Designing a minibinder against a Pseudomonadota peptidase

The site on this target, a peptidase from Pseudomonadota or possibly one domain of it, posed a mixed chemical problem. Its helices and loops presented hydrophobic side chains alongside basic groups, amides and exposed backbone. A binder had to cover the nonpolar surface while giving the polar groups partners in place of water.

Target sequence: MIAVANSIDIAYIKYILYLYNIRRYTMIKSFKHKGLEKLFKTGSTAGIQTNHAVKLNIQLTALNAAKKPDDMNAPGWKLHPLKGADLKGHWAISVNGNWRMTFRFEGEDAILVNYQDYH

Starting minibinder, 72 residues: MSKREVLEEALERLEELPERIFEAIFELLDYAEENGGKDASEFVLEAVSVLMSKMRQINGTKERIEKLKEKL

Predicted starting complex, target first:
Amino acid sequence: MIAVANSIDIAYIKYILYLYNIRRYTMIKSFKHKGLEKLFKTGSTAGIQTNHAVKLNIQLTALNAAKKPDDMNAPGWKLHPLKGADLKGHWAISVNGNWRMTFRFEGEDAILVNYQDYH
Amino acid sequence: MSKREVLEEALERLEELPERIFEAIFELLDYAEENGGKDASEFVLEAVSVLMSKMRQINGTKERIEKLKEKL
């Protein structure tokens, strides 16, 4: 089993759920990736790699509950800011291999959520 | 009963579901802690992922019904 790709700390999952229960109306406001948006809203995996679905669902639930980038600082997710003039304020976390979920915060809301293969 | 009142009753019934889903998720996580240490196993993550997706759909459904109510 590929433990690194699917290994997620139980304590962190419980923390996400606690935040989600309190912050049901804090939400992701926009997506750049249509397949990721469909996964988020409907559970459909048609627009993403199916073997990423479990981790993406957990990461999307965390992002929906997050108020700031540091809330996405989970073990193994490798939270880091993106570099580049047009990427100021954007952050990335690791999904699997070279794949990243990226996002920006506008106030306490996540926006421009994307899902990309970073070679 | 008015159209608006019927939709409000539906919303009230939907509010009961998140608590049951949280209970199911925590039972799965408790099982994982008792049987495997600090990291969730593959089957637990898969089940939790499905339940998390359902939770998000409940919230989305409530929002869509609220918007429909606003048109009345």

All structures and binding outcomes here were computational predictions rather than measurements.

The binder began with two helices against the site. Helix 1 lay on target I10, I13, K14 and L17, while helix 2 ran past target V54, N57 and T61 toward Y20 and F40. Each candidate was made from the best design so far, called the reference, and compared with it. Substitutions always refer to the binder.

1. With R56→M, the candidate ranked about level with the starting design, which remained the reference. In helix 2, arginine had hydrogen-bonded to the backbone of target L39, F40 and N57 and to the side chains of N57 and T61. Methionine gave up those bonds but rested against target Y20, F40, T61 and N64, so nonpolar contact may have compensated.

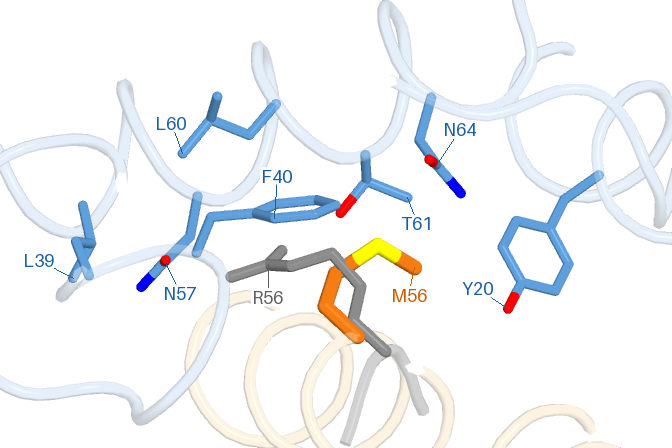
R56→M, with the old side chain gray, the new one orange and target residues, including Y20, F40, N57 and T61, blue. In every panel, a dashed line is a polar contact in that particular model; the text goes by what most predictions agree on, which may be fewer bonds.

2. The pair F22→W and E46→Y ranked far lower. Binder F22 had touched target L17 and N21 from helix 1, and binder E46 had met target V54 from helix 2. No reliable binding arrangement emerged. The larger rings may have been hard to accommodate, but their effects could not be separated.

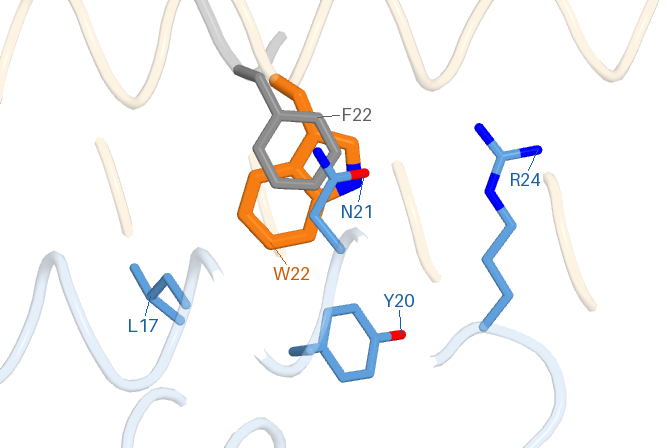
F22→W beside target L17, Y20, N21 and R24.

3. Together, F22→K and K38→E were superior by the score and gave the new reference. Lysine at 22 kept the contacts with target L17 and N21, as its long hydrocarbon stem allows. Position 38 in helix 2 lost its backbone hydrogen bond to target I10, and binder A40 lost one to target I8. Binder D39 also ceased to lie near target D9, perhaps easing repulsion, though the contacts did not clearly explain the gain.

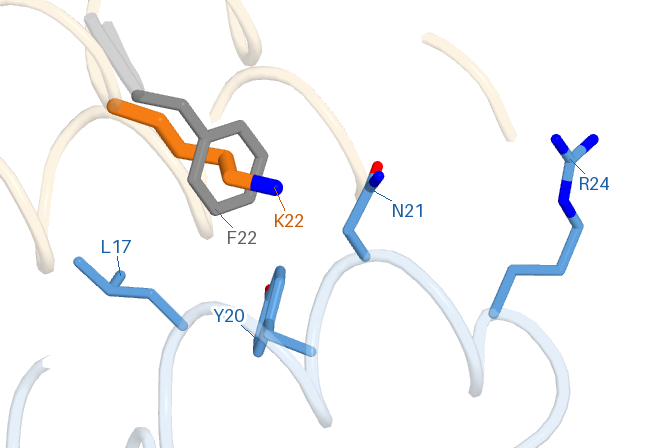
F22→K beside target L17, Y20, N21 and R24.

4. Combining F26→I with S49→R proved far inferior by the score. The ring of binder F26 had covered target K14 and L17, while the small S49 touched target V54 and hydrogen-bonded to N57. The complex could not be modelled with confidence. Lost aromatic packing, crowding by arginine or both could have been responsible.

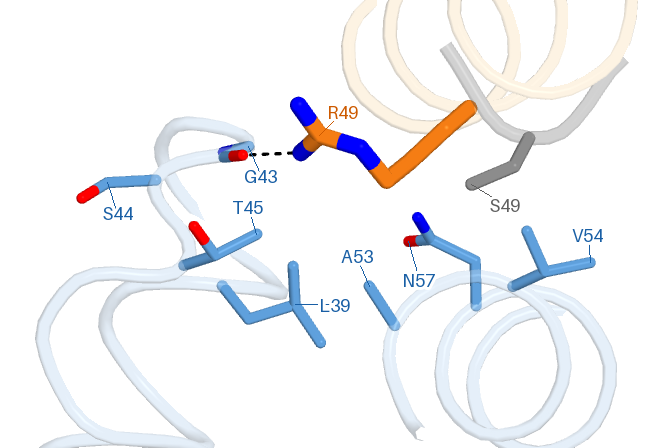
S49→R near target A53, V54 and N57.

5. The reversal K22→F ranked lower. Phenylalanine touched target Y20 as well as L17 and N21, so extra contact did not ensure a better design. Because binder E38 stayed in place, this comparison isolated a preference for lysine at 22, possibly because a flexible chain with a polar tip suited the edge of the hydrophobic patch.

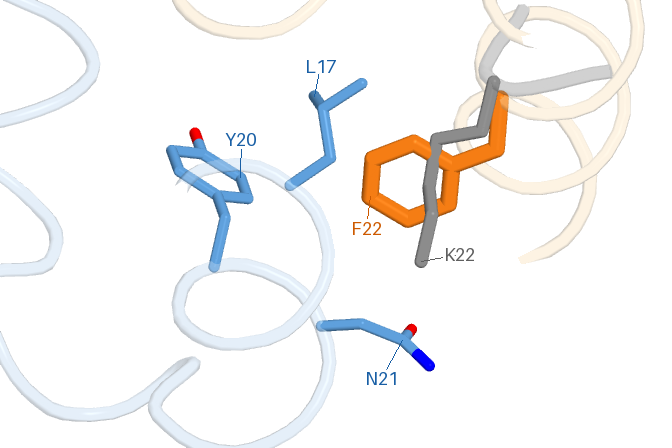
K22→F with target L17, Y20 and N21.

6. S49→V, in helix 2, was inferior by the score. Valine still reached target V54 and N57 but had no hydroxyl to bond with the asparagine. That hydrogen bond was probably worth more than the added nonpolar surface.

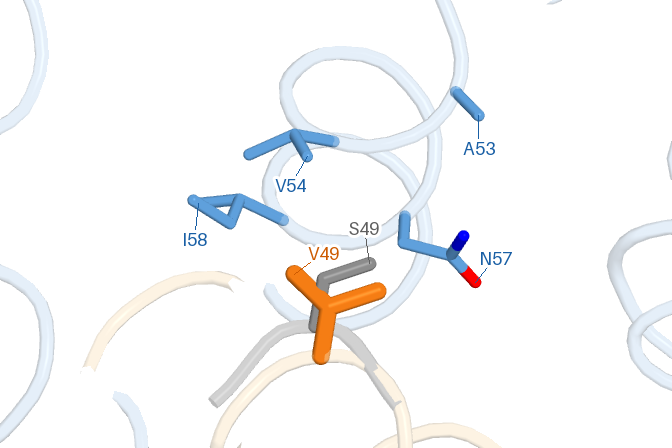
S49→V among target A53, V54, N57 and I58.

7. A candidate carrying I25→P and N35→L, both in helix 1, ranked lower. Proline kept the contact with target L17, position 35 had no lasting partner before or after, and some contacts were even gained elsewhere. Proline lacks the backbone NH that a helix uses and may have strained the fold, although it was not tested alone.

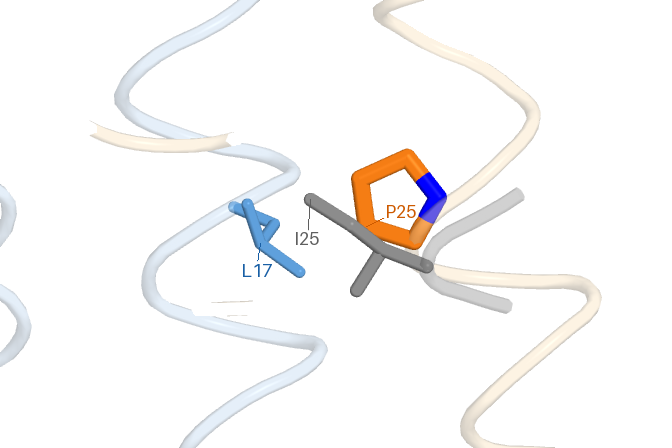
I25→P next to target L17.

8. E46→Q with R56→K ranked far lower, and the prediction gave no dependable placement. Binder E46 had lain against target V54, and binder R56 had bonded to target L39, F40, N57 and T61. Lysine retains the charge but cannot reproduce arginine's spread of hydrogen bond donors. That was a plausible cause, though the change at 46 could also have contributed.

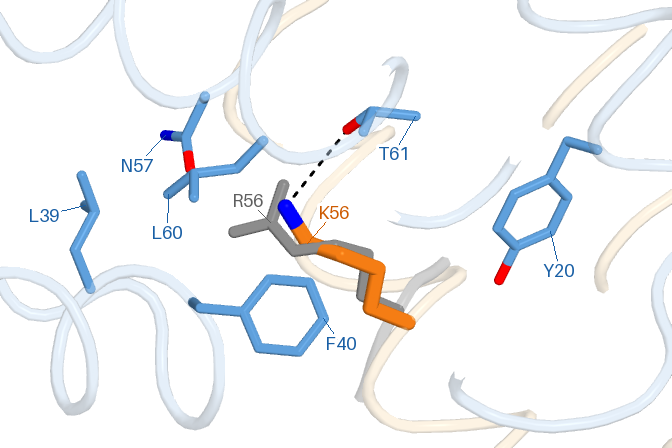
R56→K among target L39, F40, N57 and T61.

9. N59→Q ranked higher and was carried forward. Asparagine in this part of helix 2 had hydrogen-bonded only to target Y20. Glutamine kept that bond, added others to target N64 and the backbone of R24, and lay against Y20 and I22. One more methylene apparently brought the same amide within reach of new partners. Binder K22 and E63 also gained bonds to the backbone of target Y20 and T26, respectively.

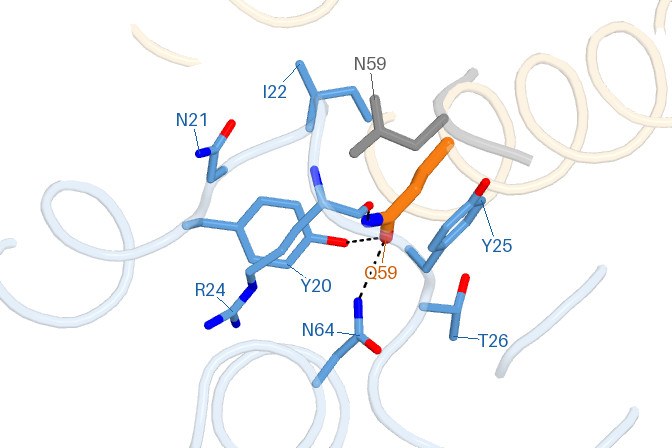
N59→Q with target Y20, I22, R24 and N64.

10. By the score, M55→Y was far inferior. Methionine in helix 2 had leaned on target Y20, whereas the tyrosine variant had no trustworthy bound structure. A rigid ring may not have fitted where a flexible chain did.

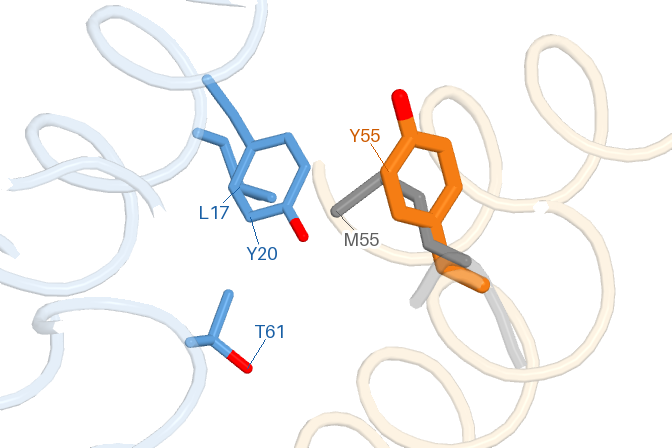
M55→Y near target L17, Y20 and T61.

11. Introducing L29→Y and M55→W gave a candidate that ranked far lower. Binder L29 had nestled among target I10, I13 and K14, and binder M55 against target Y20. The new contacts could not be established. Both substitutions added aromatic bulk, which suggested crowding at either position or both.

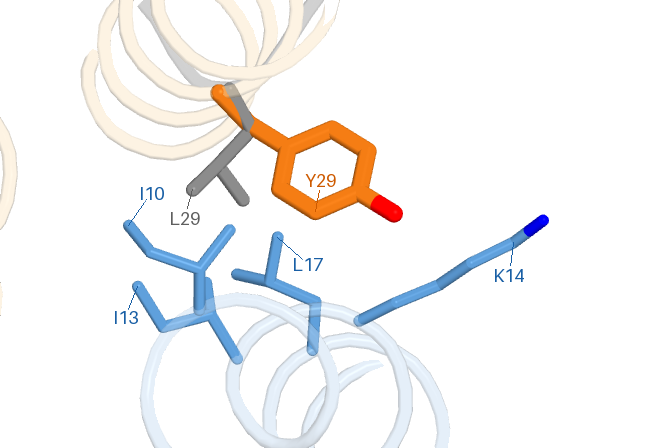
L29→Y among target I10, I13, K14 and L17.

12. M55→N ranked far lower. The short polar side chain lost contact with target Y20, and neighbouring binder residues R56 and Q59 lost hydrogen bonds to the target backbone. Taken with the tyrosine result, this suggested that position 55 needed both nonpolar reach and flexibility, and helped to seat its neighbours.

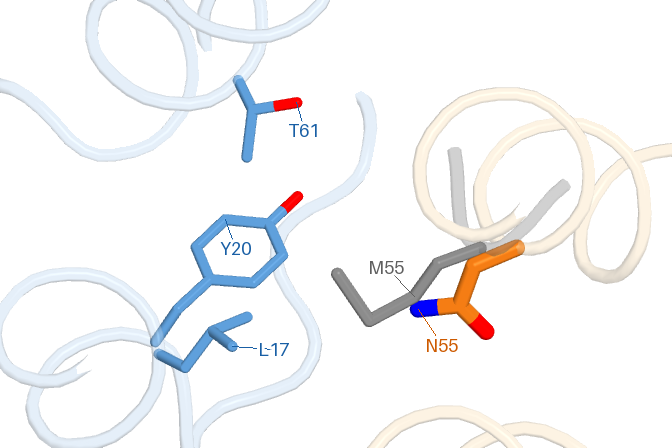
M55→N near target L17, Y20 and T61.

13. In the loop between the helices, G36→P was inferior by the score. Glycine had made no persistent contact, and proline only grazed target A3. Farther away, binder K22 lost its bond to the backbone of target Y20, and binder E63 its packing against target T26. A stiffer turn may have shifted the helices.

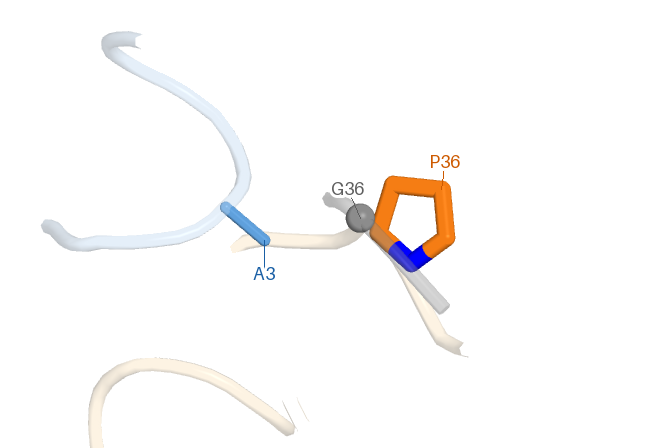
G36→P beside target A3.

14. The substitution R56→W ranked far lower. Arginine's network with target L39, F40, N57 and T61 gave way to a complex too uncertain to interpret. Since methionine had been tolerated in the starting design without those bonds, the bulk and rigidity of the indole seemed the likelier problem.

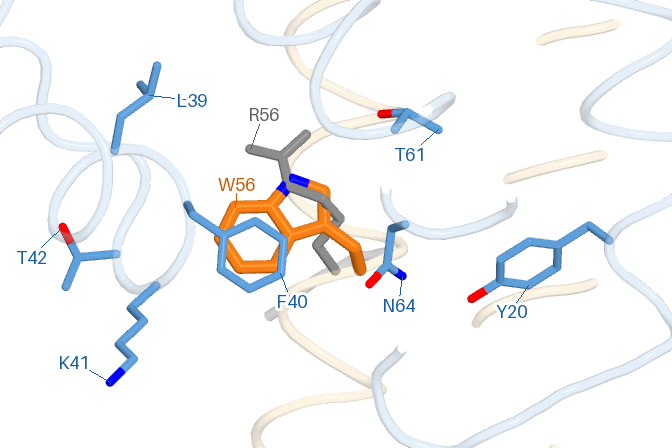
R56→W among target Y20, L39, F40 and T61.

15. S49→L combined with E63→H was far inferior by the score. Binder S49 had bonded to target N57, while binder E63, farther along helix 2, had touched target Y25 and bonded to T26. No credible arrangement was predicted. Leucine, like valine, removed the serine hydroxyl, but histidine's share of the loss remained unknown.

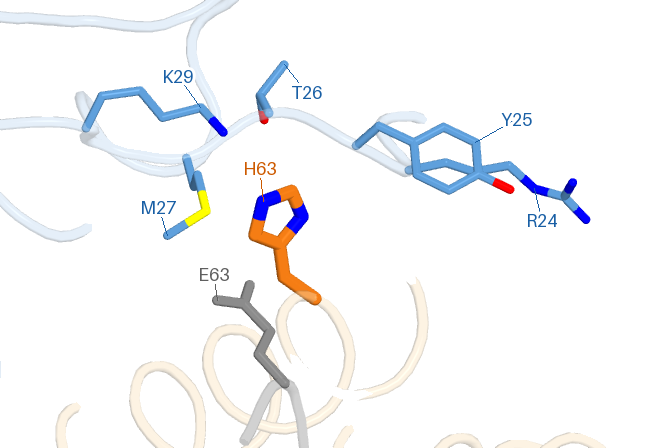
E63→H beside target R24, Y25, T26 and M27.

16. With M52→I, the design ranked far lower. From helix 2, methionine had spanned target L17, I58 and T61, but isoleucine reached only L17. Binder R56 also lost its bonds to the backbone of target L39 and N57. Although similarly hydrophobic, the shorter, branched side chain apparently could not bridge the two target helices.

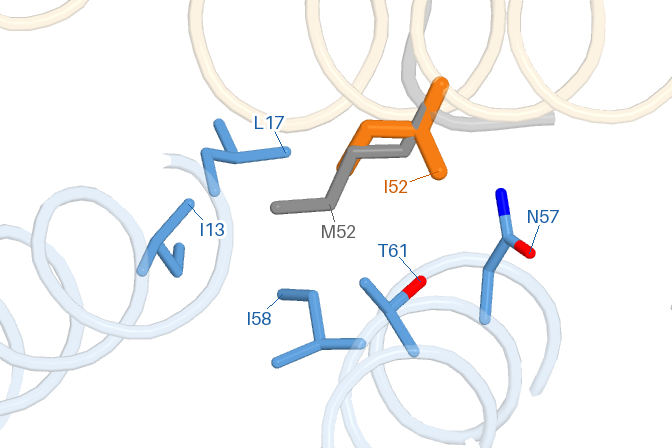
M52→I among target L17, I58 and T61.

17. Q57→H proved far inferior by the score. Glutamine in helix 2 had rested on target T42 and hydrogen-bonded to its backbone, whereas histidine merely brushed target K41. The ring probably could not place a donor where the flexible amide had.

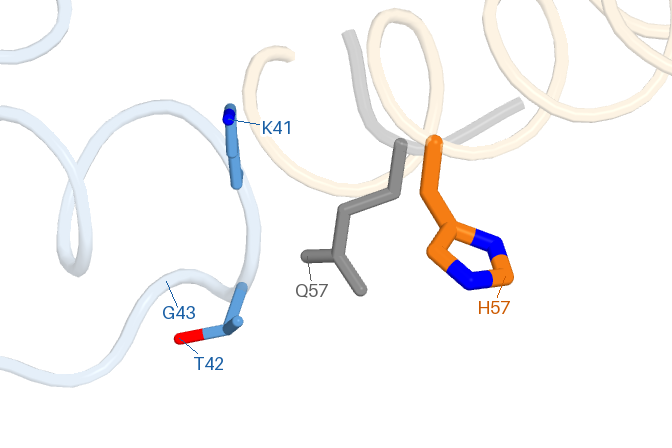
Q57→H beside target K41, T42 and G43.

18. P18→G, in helix 1, ranked far higher and became the reference. Proline had lain against target I22, which glycine scarcely reached. The gains came elsewhere: binder E15 met target R23, binder M55 reached target L17, and binder Q59 bonded to the backbone of target N21. Removing a proline may have let the helix settle more favorably, so the result need not have reflected a special preference for glycine.

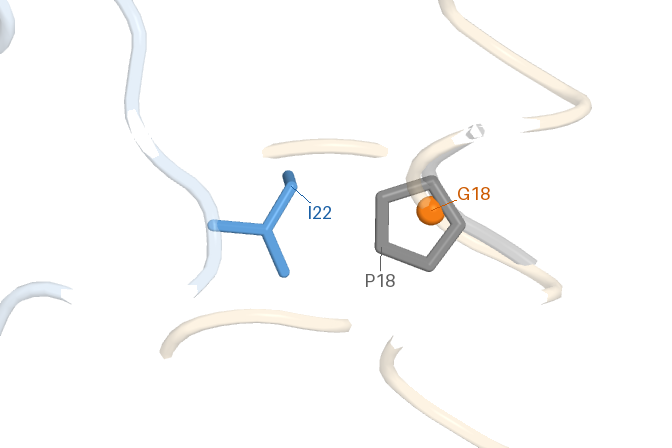
P18→G next to target I22.

The best design overall was candidate 18, which carried P18→G, F22→K, K38→E and N59→Q. It ranked far higher than the start, and its interface was predicted with confidence.

Final sequence: MSKREVLEEALERLEELGERIKEAIFELLDYAEENGGEDASEFVLEAVSVLMSKMRQIQGTKERIEKLKEKL

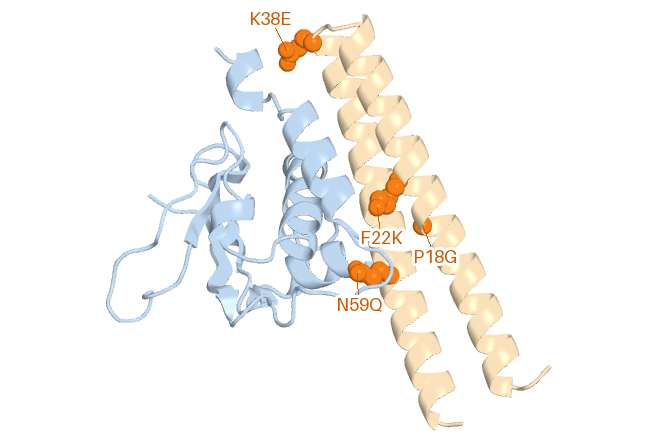
The final complex, with the target pale blue, the binder pale orange and side chains that differ from the start as orange spheres.

For this target, the predictions favored a helix 2 with flexible nonpolar side chains at its centre: M52 against target I58 and T61, and M55 against target L17 and Y20. Around them, they favored polar groups of suitable reach, namely S49 for target N57, Q57 for target T42, and Q59 for target Y20, N64 and the nearby loop backbone. Binder position 56 suited a long, flexible side chain, with arginine retained and methionine about equal in the one background tested.

On helix 1, the predictions favored lysine over phenylalanine at 22 and glycine over proline at 18. Binder I25, F26 and L29 covered the patch around target L17 and I13, while binder D30 and E33 paired with target K14, and binder E15 with target R23, though none of these was tested alone. The predictions disfavored rings at binder positions 55 to 57, a short polar residue at 55, β-branching at 49 or 52, and proline in the connecting loop.